Mutations in a minibinder against FliS from Phycisphaerae

The binder covered a mostly helical surface of the flagellar biosynthesis protein FliS, where leucine and aromatic side chains lay among charged and polar ones. The starting design was a minibinder of 69 residues in three helices. Every structure and every judgement about binding here came from computational prediction, not measurement.

Target sequence: MTTTTEANAYLRTQVLTASPEQLRLMLLDGAIRFAQQAADGLEANDYEASYNGITQARAIVLELATSIRPDVDPELAERVQSVYMFLYAELIDASLNRDKTRLDKAIELLHYERETWSLLMDKVAAERAANPETDTMSITPTAQGDEPARFSAEA

Starting design: MTFQENFFEFLIEKLGSLDAAEEDAREELEQVEDRLEEFGGVSPEYERLLRGAKNFLVAYLRYIEEKRQ

Computed backbone of the complex, before any changes:
Amino acid sequence: MTTTTEANAYLRTQVLTASPEQLRLMLLDGAIRFAQQAADGLEANDYEASYNGITQARAIVLELATSIRPDVDPELAERVQSVYMFLYAELIDASLNRDKTRLDKAIELLHYERETWSLLMDKVAAERAANPETDTMSITPTAQGDEPARFSAEA
Amino acid sequence: MTFQENFFEFLIEKLGSLDAAEEDAREELEQVEDRLEEFGGVSPEYERLLRGAKNFLVAYLRYIEEKRQ
Repeated sequence: MTTTTEANAYLRTQVLTASPEQLRLMLLDGAIRFAQQAADGLEANDYEASYNGITQARAIVLELATSIRPDVDPELAERVQSVYMFLYAELIDASLNRDKTRLDKAIELLHYERETWSLLMDKVAAERAANPETDTMSITPTAQGDEPARFSAEA
Repeated sequence: MTFQENFFEFLIEKLGSLDAAEEDAREELEQVEDRLEEFGGVSPEYERLLRGAKNFLVAYLRYIEEKRQ
């Protein structure tokens, strides 16, 4: 019932009105939705639904990973990119092995990344309200709560 | 070997063969291209993200083909 078309319809509505910062948050929400659908599929032994959900989530994660701009803080950008690349690889592994535990952990990390971006958006909004001259904020997520040592994969 | 090439090697190892890696990469590329068709004229920012992902996958597929030779 819930299909790729319904999920894309949701994303399409949100994308039409989103700022660049809101778009990233929406993509994280979409990735979480697809990954959760895949986890539900694994729980129900519906492996087609699981594969479809993971494939959609992976595409979004890759879009996020390849969008990181290193020019503001290259070390932070590299750490953030590594987290998304780790997620991409973990989603592949979860699909290959039908590993719900690994998928659930990936979903937890996606939630953490989403919360980090939500807090960043709140900070940007507060700074714009206090100083309208600085409304050109496009930054990478903070390293706060980043687990690069635990989740760093050999490249 | 670059960071990107190291990551390509990591994915190939995880997927188990060049054939499996190519099939997986082409499936992901199809997903990205479907989104480009759906969202490409709608949001310039999302189009930029989608093209970044496409460029990564094209580079990956090229790396796989070069490794076969």

Binder helix 1 lay against the target from Met85 to Leu96. Helix 2 ran past target Arg58 toward Asn8 and Arg12, and helix 3 covered target Leu23, Leu27 and the stretch from Leu62 to Ser67. A script chose the mutations, and each mutant was built on and compared with the reference, meaning the best design up to that point.

The mutant combining leucine 50 to histidine with phenylalanine 56 to asparagine showed far poorer predicted binding. In helix 3, Leu50 had rested on target Glu63, and Phe56 on target Leu62, Thr66 and Met85. The mutant could not be placed reliably on the target. A small amide is a poor substitute for a ring on a largely nonpolar patch, although the histidine may also have contributed.

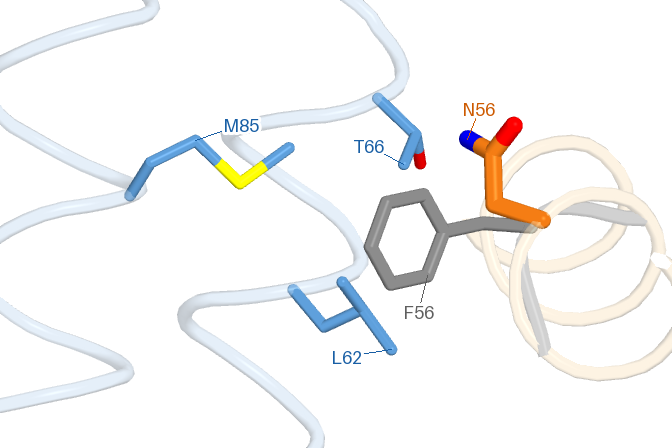
Phenylalanine 56 to asparagine, overlaid on the earlier design's pose, with the old side chain in gray, the new one in orange and target Leu62, Thr66 and Met85 in blue. Here and below, any dashes link polar atoms that lie close in one sampled model; a bond that most other predictions lack is treated as absent in the text.

The predicted affinity conferred by glutamate 28 to serine roughly equalled that of the reference. In helix 2, Glu28 had formed a salt bridge with target Arg58, hydrogen bonded to the backbone of Ala59 and leaned on Tyr88. Serine only grazed Arg58 and Tyr88, which suggested that the glutamate brought little net benefit.

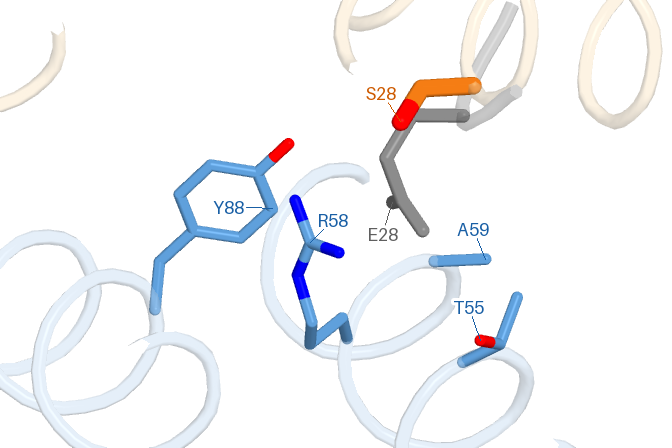
Glutamate 28 to serine, with target Thr55, Arg58, Ala59 and Tyr88.

Lysine 14 to valine with aspartate 24 to glycine was predicted to make a much worse binder. In helix 1, Lys14 had lain across target Ala89 and Ile92 and formed a salt bridge with Asp93, whereas valine only touched Asp93. Glycine gave up the salt bridge from Asp24, in helix 2, to target Arg58, and it also tends to weaken helices. Either mutation could have been responsible.

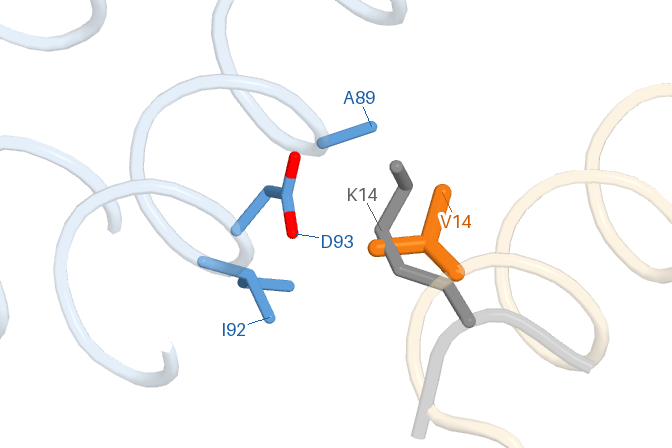
Lysine 14 to valine, with target Ala89, Ile92 and Asp93.

The mutant with lysine 14 to asparagine and alanine 53 to histidine showed much poorer modelled binding. Asparagine lost the salt bridge to target Asp93 and hardly reached the nearby nonpolar residues. Ala53, in helix 3, had sat close against target Leu62 and Glu63. Histidine added a hydrogen bond to Glu63, but binder helix 2 lost packing on target Thr55 and Arg58, perhaps because the larger side chain wedged the proteins apart.

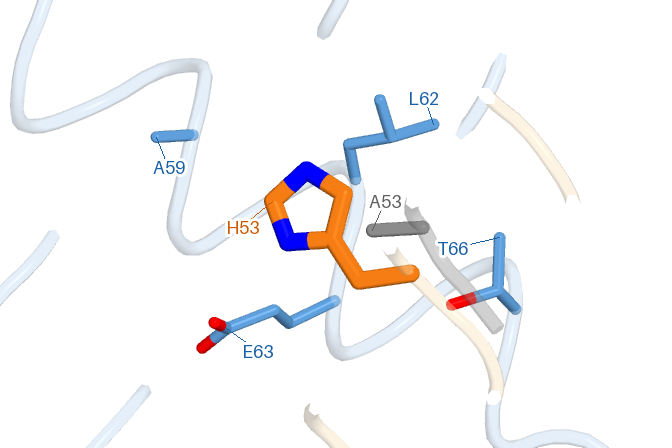
Alanine 53 to histidine, with target Ala59, Leu62, Glu63 and Thr66.

The computed affinity conferred by glutamate 28 to arginine with leucine 50 to glutamate fell far behind that of the reference. No dependable pose emerged. In the earlier arrangement, the arginine would have faced target Arg58 and the new glutamate would have faced target Glu63, so repulsion between like charges was plausible at both sites.

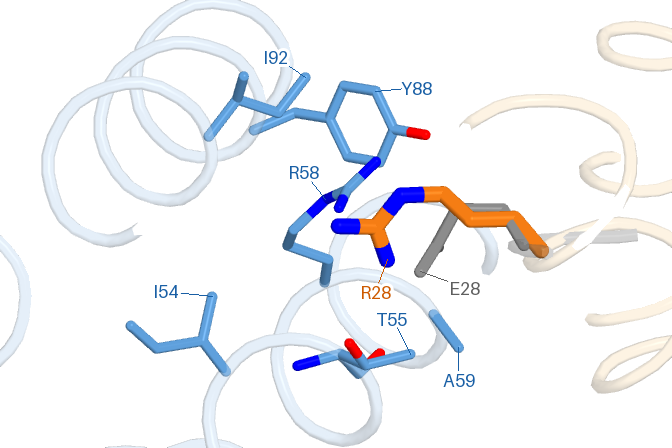
Glutamate 28 to arginine, overlaid on the earlier design's pose, with target Thr55, Arg58, Ala59, Tyr88 and Ile92.

Lysine 14 to valine with glutamate 28 to lysine was expected to give a far worse binder. Its position on the target was uncertain. The pair removed the charge that had matched target Asp93 and put a positive charge near target Arg58. Since serine had been tolerated at binder position 28, the loss of the glutamate alone was an unlikely explanation.

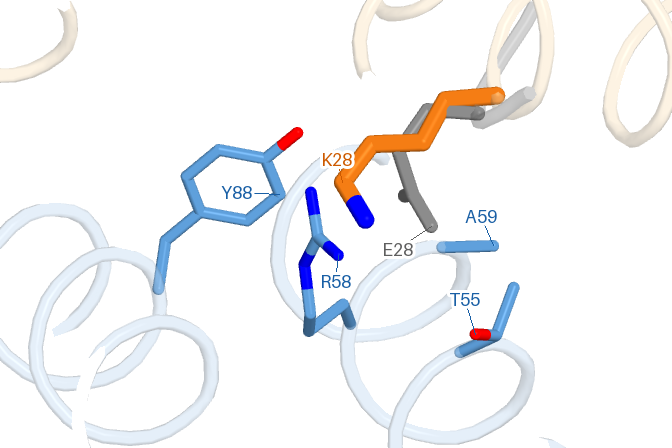
Glutamate 28 to lysine, overlaid on the earlier design's pose, with target Thr55, Arg58, Ala59 and Tyr88.

The mutant carrying leucine 11 to glutamine and phenylalanine 56 to tyrosine showed poorer predicted binding. Glutamine, in helix 1, still lay on target Tyr88, and tyrosine kept the phenylalanine's contacts with target Leu62, Thr66 and Met85. These contacts did not account for the drop, though both mutations brought polar groups to nonpolar packing sites, where shedding water may have been costly.

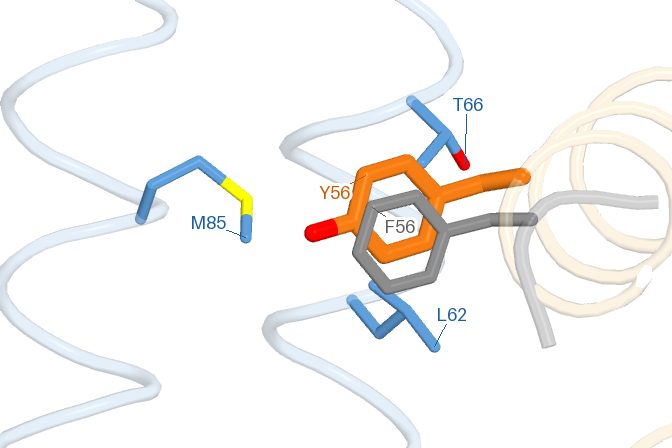
Phenylalanine 56 to tyrosine, with target Leu62, Thr66 and Met85.

The modelled affinity conferred by glutamate 27 to leucine with alanine 53 to phenylalanine trailed that of the reference by a wide margin. Glu27, in helix 2, had only brushed target Tyr51, and leucine made no lasting contact. Phenylalanine lay on target Leu62, Glu63 and Thr66, but the backbone hydrogen bond to Thr66 disappeared. As with histidine here, binder helix 2 lost packing on target Thr55 and Arg58, again suggesting crowding.

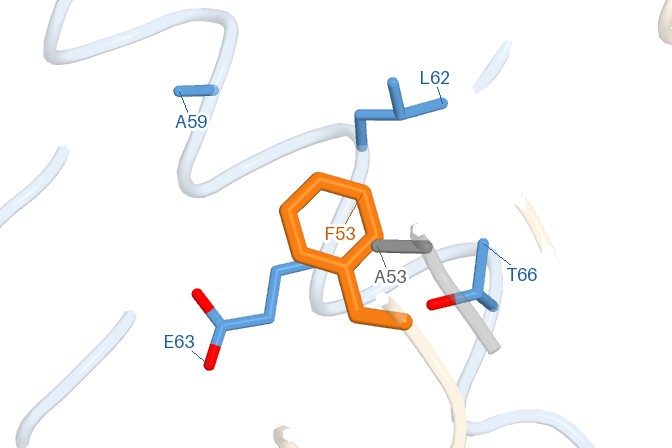
Alanine 53 to phenylalanine, with target Ala59, Leu62, Glu63 and Thr66.

Glutamate 28 to leucine with alanine 53 to leucine was predicted to produce a much worse binder. The mutant had no well-defined pose. Leucine at binder position 28 could not hydrogen bond through its side chain, but neither had the tolerated serine kept such a bond to the target. Bulk at position 53 was a likelier cause, although no mutant tested it alone.

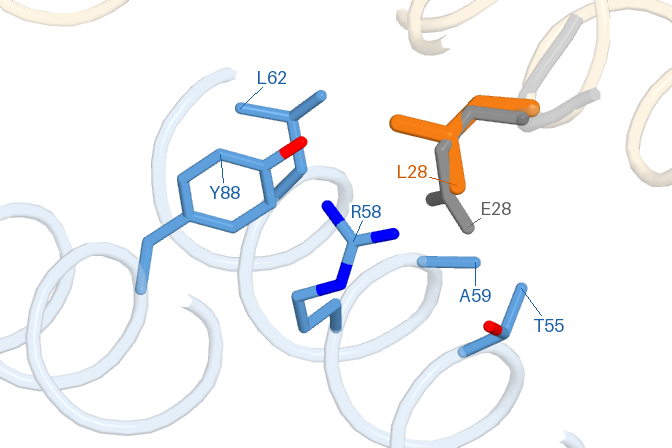
Glutamate 28 to leucine, overlaid on the earlier design's pose, with target Thr55, Arg58, Ala59, Leu62 and Tyr88.

The mutant with leucine 49 to tyrosine and glycine 52 to asparagine showed better predicted binding. In helix 3, Leu49 had touched only target Ser67, while tyrosine also reached Leu23, Leu27 and Glu63. Gly52 had scarcely met target Thr66, whereas asparagine lay against it and hydrogen bonded to Ser67. Both seemed to fill unused space, and their contributions could not be separated. Binder Lys14 also gained a salt bridge with target Glu90. This mutant became the reference.

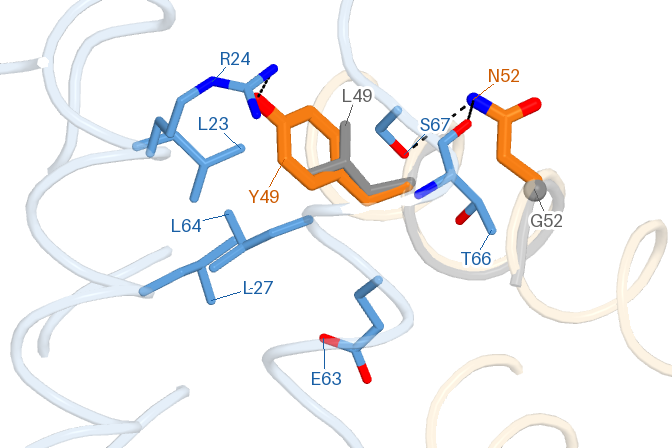
Leucine 49 to tyrosine and glycine 52 to asparagine, with target Leu23, Leu27, Glu63, Thr66 and Ser67.

The computed affinity conferred by glutamate 28 to glutamine exceeded that of the reference. The salt bridge with target Arg58 gave way to packing against that residue, with hydrogen bonds to Tyr88 and the backbone of Thr55 and Ala59. An amide can donate hydrogen bonds as well as accept them, and is cheaper to bury than a carboxylate, which probably suited this site. Binder Lys14 lost its salt bridge with target Glu90. Gln28 was carried forward.

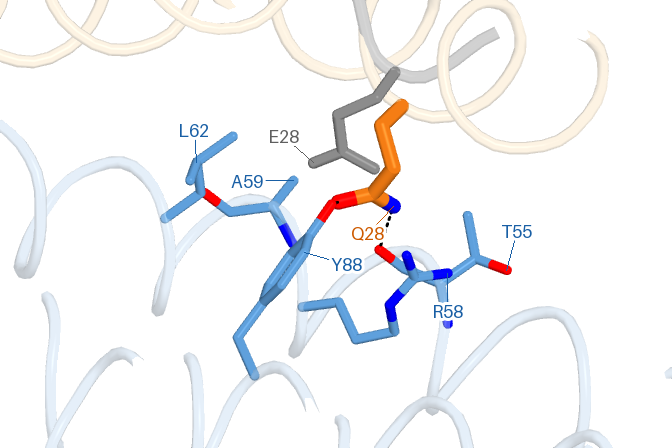
Glutamate 28 to glutamine, with target Thr55, Arg58, Ala59, Leu62 and Tyr88.

Leucine 57 to isoleucine was predicted to be an essentially neutral change. Both side chains reached from helix 3 to target Leu62, so this nonpolar contact appeared to accept either branching pattern. The reference kept its leucine.

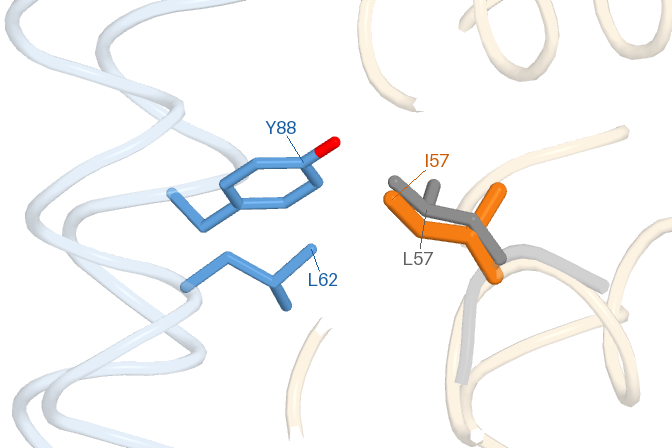
Leucine 57 to isoleucine, with target Leu62 and Tyr88.

The mutant combining asparagine 6 to glutamine with glutamine 31 to isoleucine showed better modelled binding. Position 6, in helix 1, had no persistent target contact before or after. In helix 2, Gln31 had rested on target Thr55, and isoleucine lay on Ala59 instead. Binder Arg35 gained a hydrogen bond to target Asn8, while binder Gln28 lost its contacts with target Tyr88. Nonpolar packing on the alanine was a plausible source of the gain, but glutamine at position 6 may also have steadied its helix. Both mutations entered the reference.

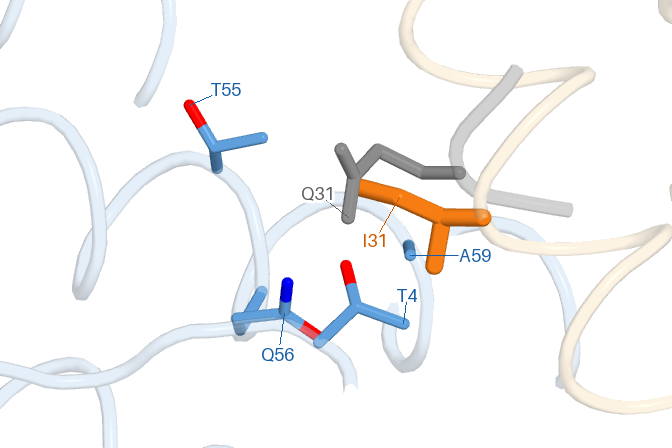
Glutamine 31 to isoleucine, with target Thr4, Thr55, Gln56 and Ala59.

The expected affinity conferred by phenylalanine 3 to tyrosine with glutamate 45 to methionine about matched that of the reference. In helix 1, tyrosine lost the phenylalanine's faint contact with target Gln81. In helix 3, methionine kept the packing on target Leu23 and exchanged a salt bridge with Arg69 for contact with Pro20. The gains and losses may have cancelled, and neither mutation was kept.

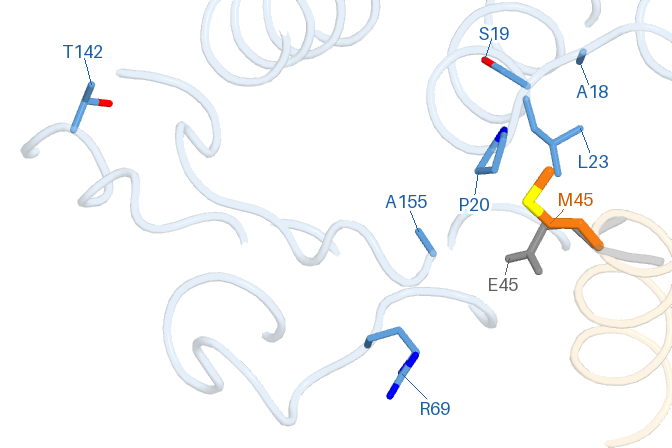
Glutamate 45 to methionine, with target Pro20, Leu23 and Arg69.

Glutamine 4 to histidine with phenylalanine 39 to leucine was computed to be roughly neutral. Neither residue at position 4, in helix 1, engaged the target steadily. In helix 2, leucine covered target Leu11 and Arg12 as phenylalanine had, suggesting that an aromatic ring was unnecessary there. The reference stood.

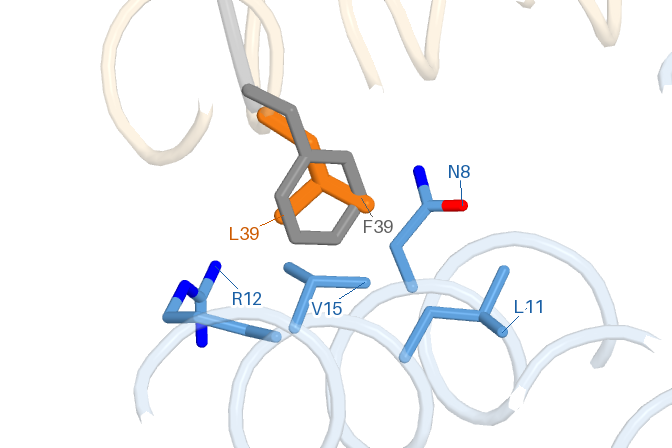
Phenylalanine 39 to leucine, with target Asn8, Leu11, Arg12 and Val15.

The mutant with glutamate 27 to serine and alanine 59 to isoleucine showed essentially unchanged predicted binding. In this reference, Glu27 had hydrogen bonded to target Tyr51 and lain against Thr55, and serine hardly reached either. Binder position 59, in helix 3, stayed clear of the target. Binder Gln28 regained its hydrogen bond to target Tyr88, which may have compensated. The pair was not adopted.

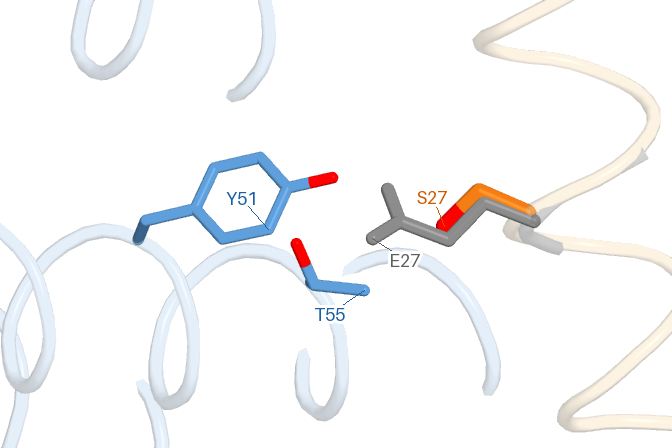
Glutamate 27 to serine, with target Tyr51 and Thr55.

The modelled affinity conferred by glutamine 4 to glutamate with arginine 35 to serine was about level with that of the reference. Position 4 again made no stable contact. From helix 2, Arg35 had hydrogen bonded to target Asn8 and Gln56, touched Leu11 and formed a salt bridge with Glu63. Serine kept none of this, and binder Glu38 lost its salt bridge with target Arg12. The contacts left the outcome unexplained, though such polar pairings may be worth little in competition with water. The reference was retained.

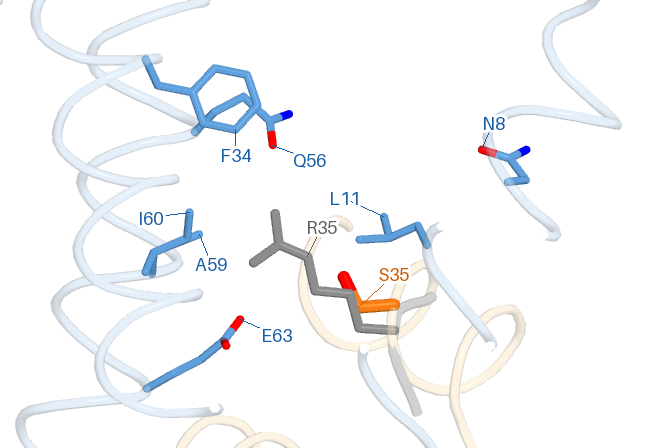
Arginine 35 to serine, with target Asn8, Leu11, Gln56 and Glu63.

Arginine 35 to threonine with leucine 50 to asparagine was predicted to make little difference. Threonine kept only the hydrogen bond to target Asn8, and asparagine skimmed target Glu63, on which leucine had rested. Neither original side chain seemed essential in this background, and the reference did not change.

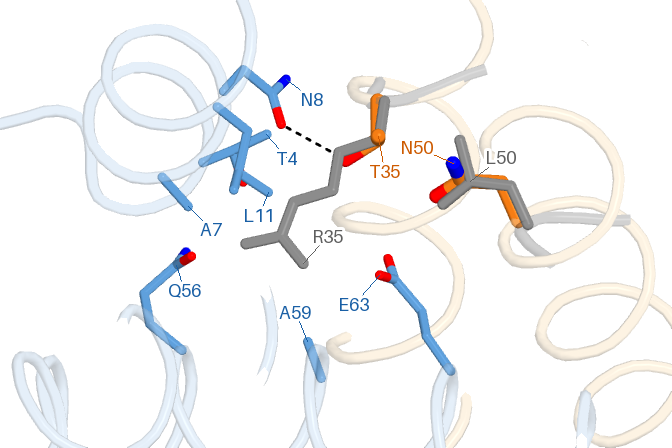
Arginine 35 to threonine and leucine 50 to asparagine, with target Asn8, Leu11, Gln56 and Glu63.

The best design overall carried asparagine 6 to glutamine, glutamate 28 to glutamine, glutamine 31 to isoleucine, leucine 49 to tyrosine and glycine 52 to asparagine. It was predicted to bind far better than the starting design, with a confidently modelled interface.

Final design: MTFQEQFFEFLIEKLGSLDAAEEDAREQLEIVEDRLEEFGGVSPEYERYLRNAKNFLVAYLRYIEEKRQ

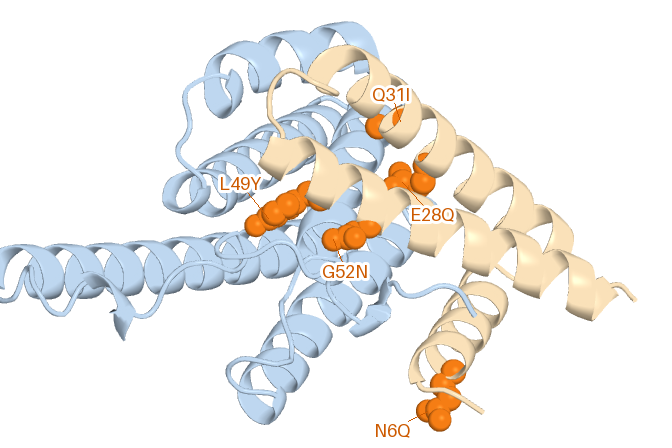
The whole final complex, with the target in pale blue, the binder in pale orange and the side chains that differ from the start as orange spheres.

The predictions favored a binder whose helix 3 fitted closely along the target, with Tyr49 reaching target Leu23 and Leu27, Asn52 hydrogen bonding to target Thr66 and Ser67, a small Ala53 against target Leu62 and Glu63, and Phe56 on target Leu62 and Thr66. In helix 2 they favored a neutral amide at position 28, the only gain traced to a single mutation, and probably a nonpolar side chain at 31 against target Ala59. In helix 1 they favored keeping Leu11 on target Tyr88 and Lys14 paired with target Asp93. Binder Phe7 and Tyr46 also contacted the target in the starting and final designs, but were never varied. Binder positions 27, 35, 39, 45 and 57 tolerated at least one substitution, and 50 accepted asparagine.

The predictions disfavored bulk at binder position 53, a positive charge at 28 beside target Arg58, a negative charge at 50 beside target Glu63, polar replacements at 11 and 56, and the loss of Lys14 or Asp24. Each of these warnings rested on double mutants, so the blame attached to any one position remained an inference.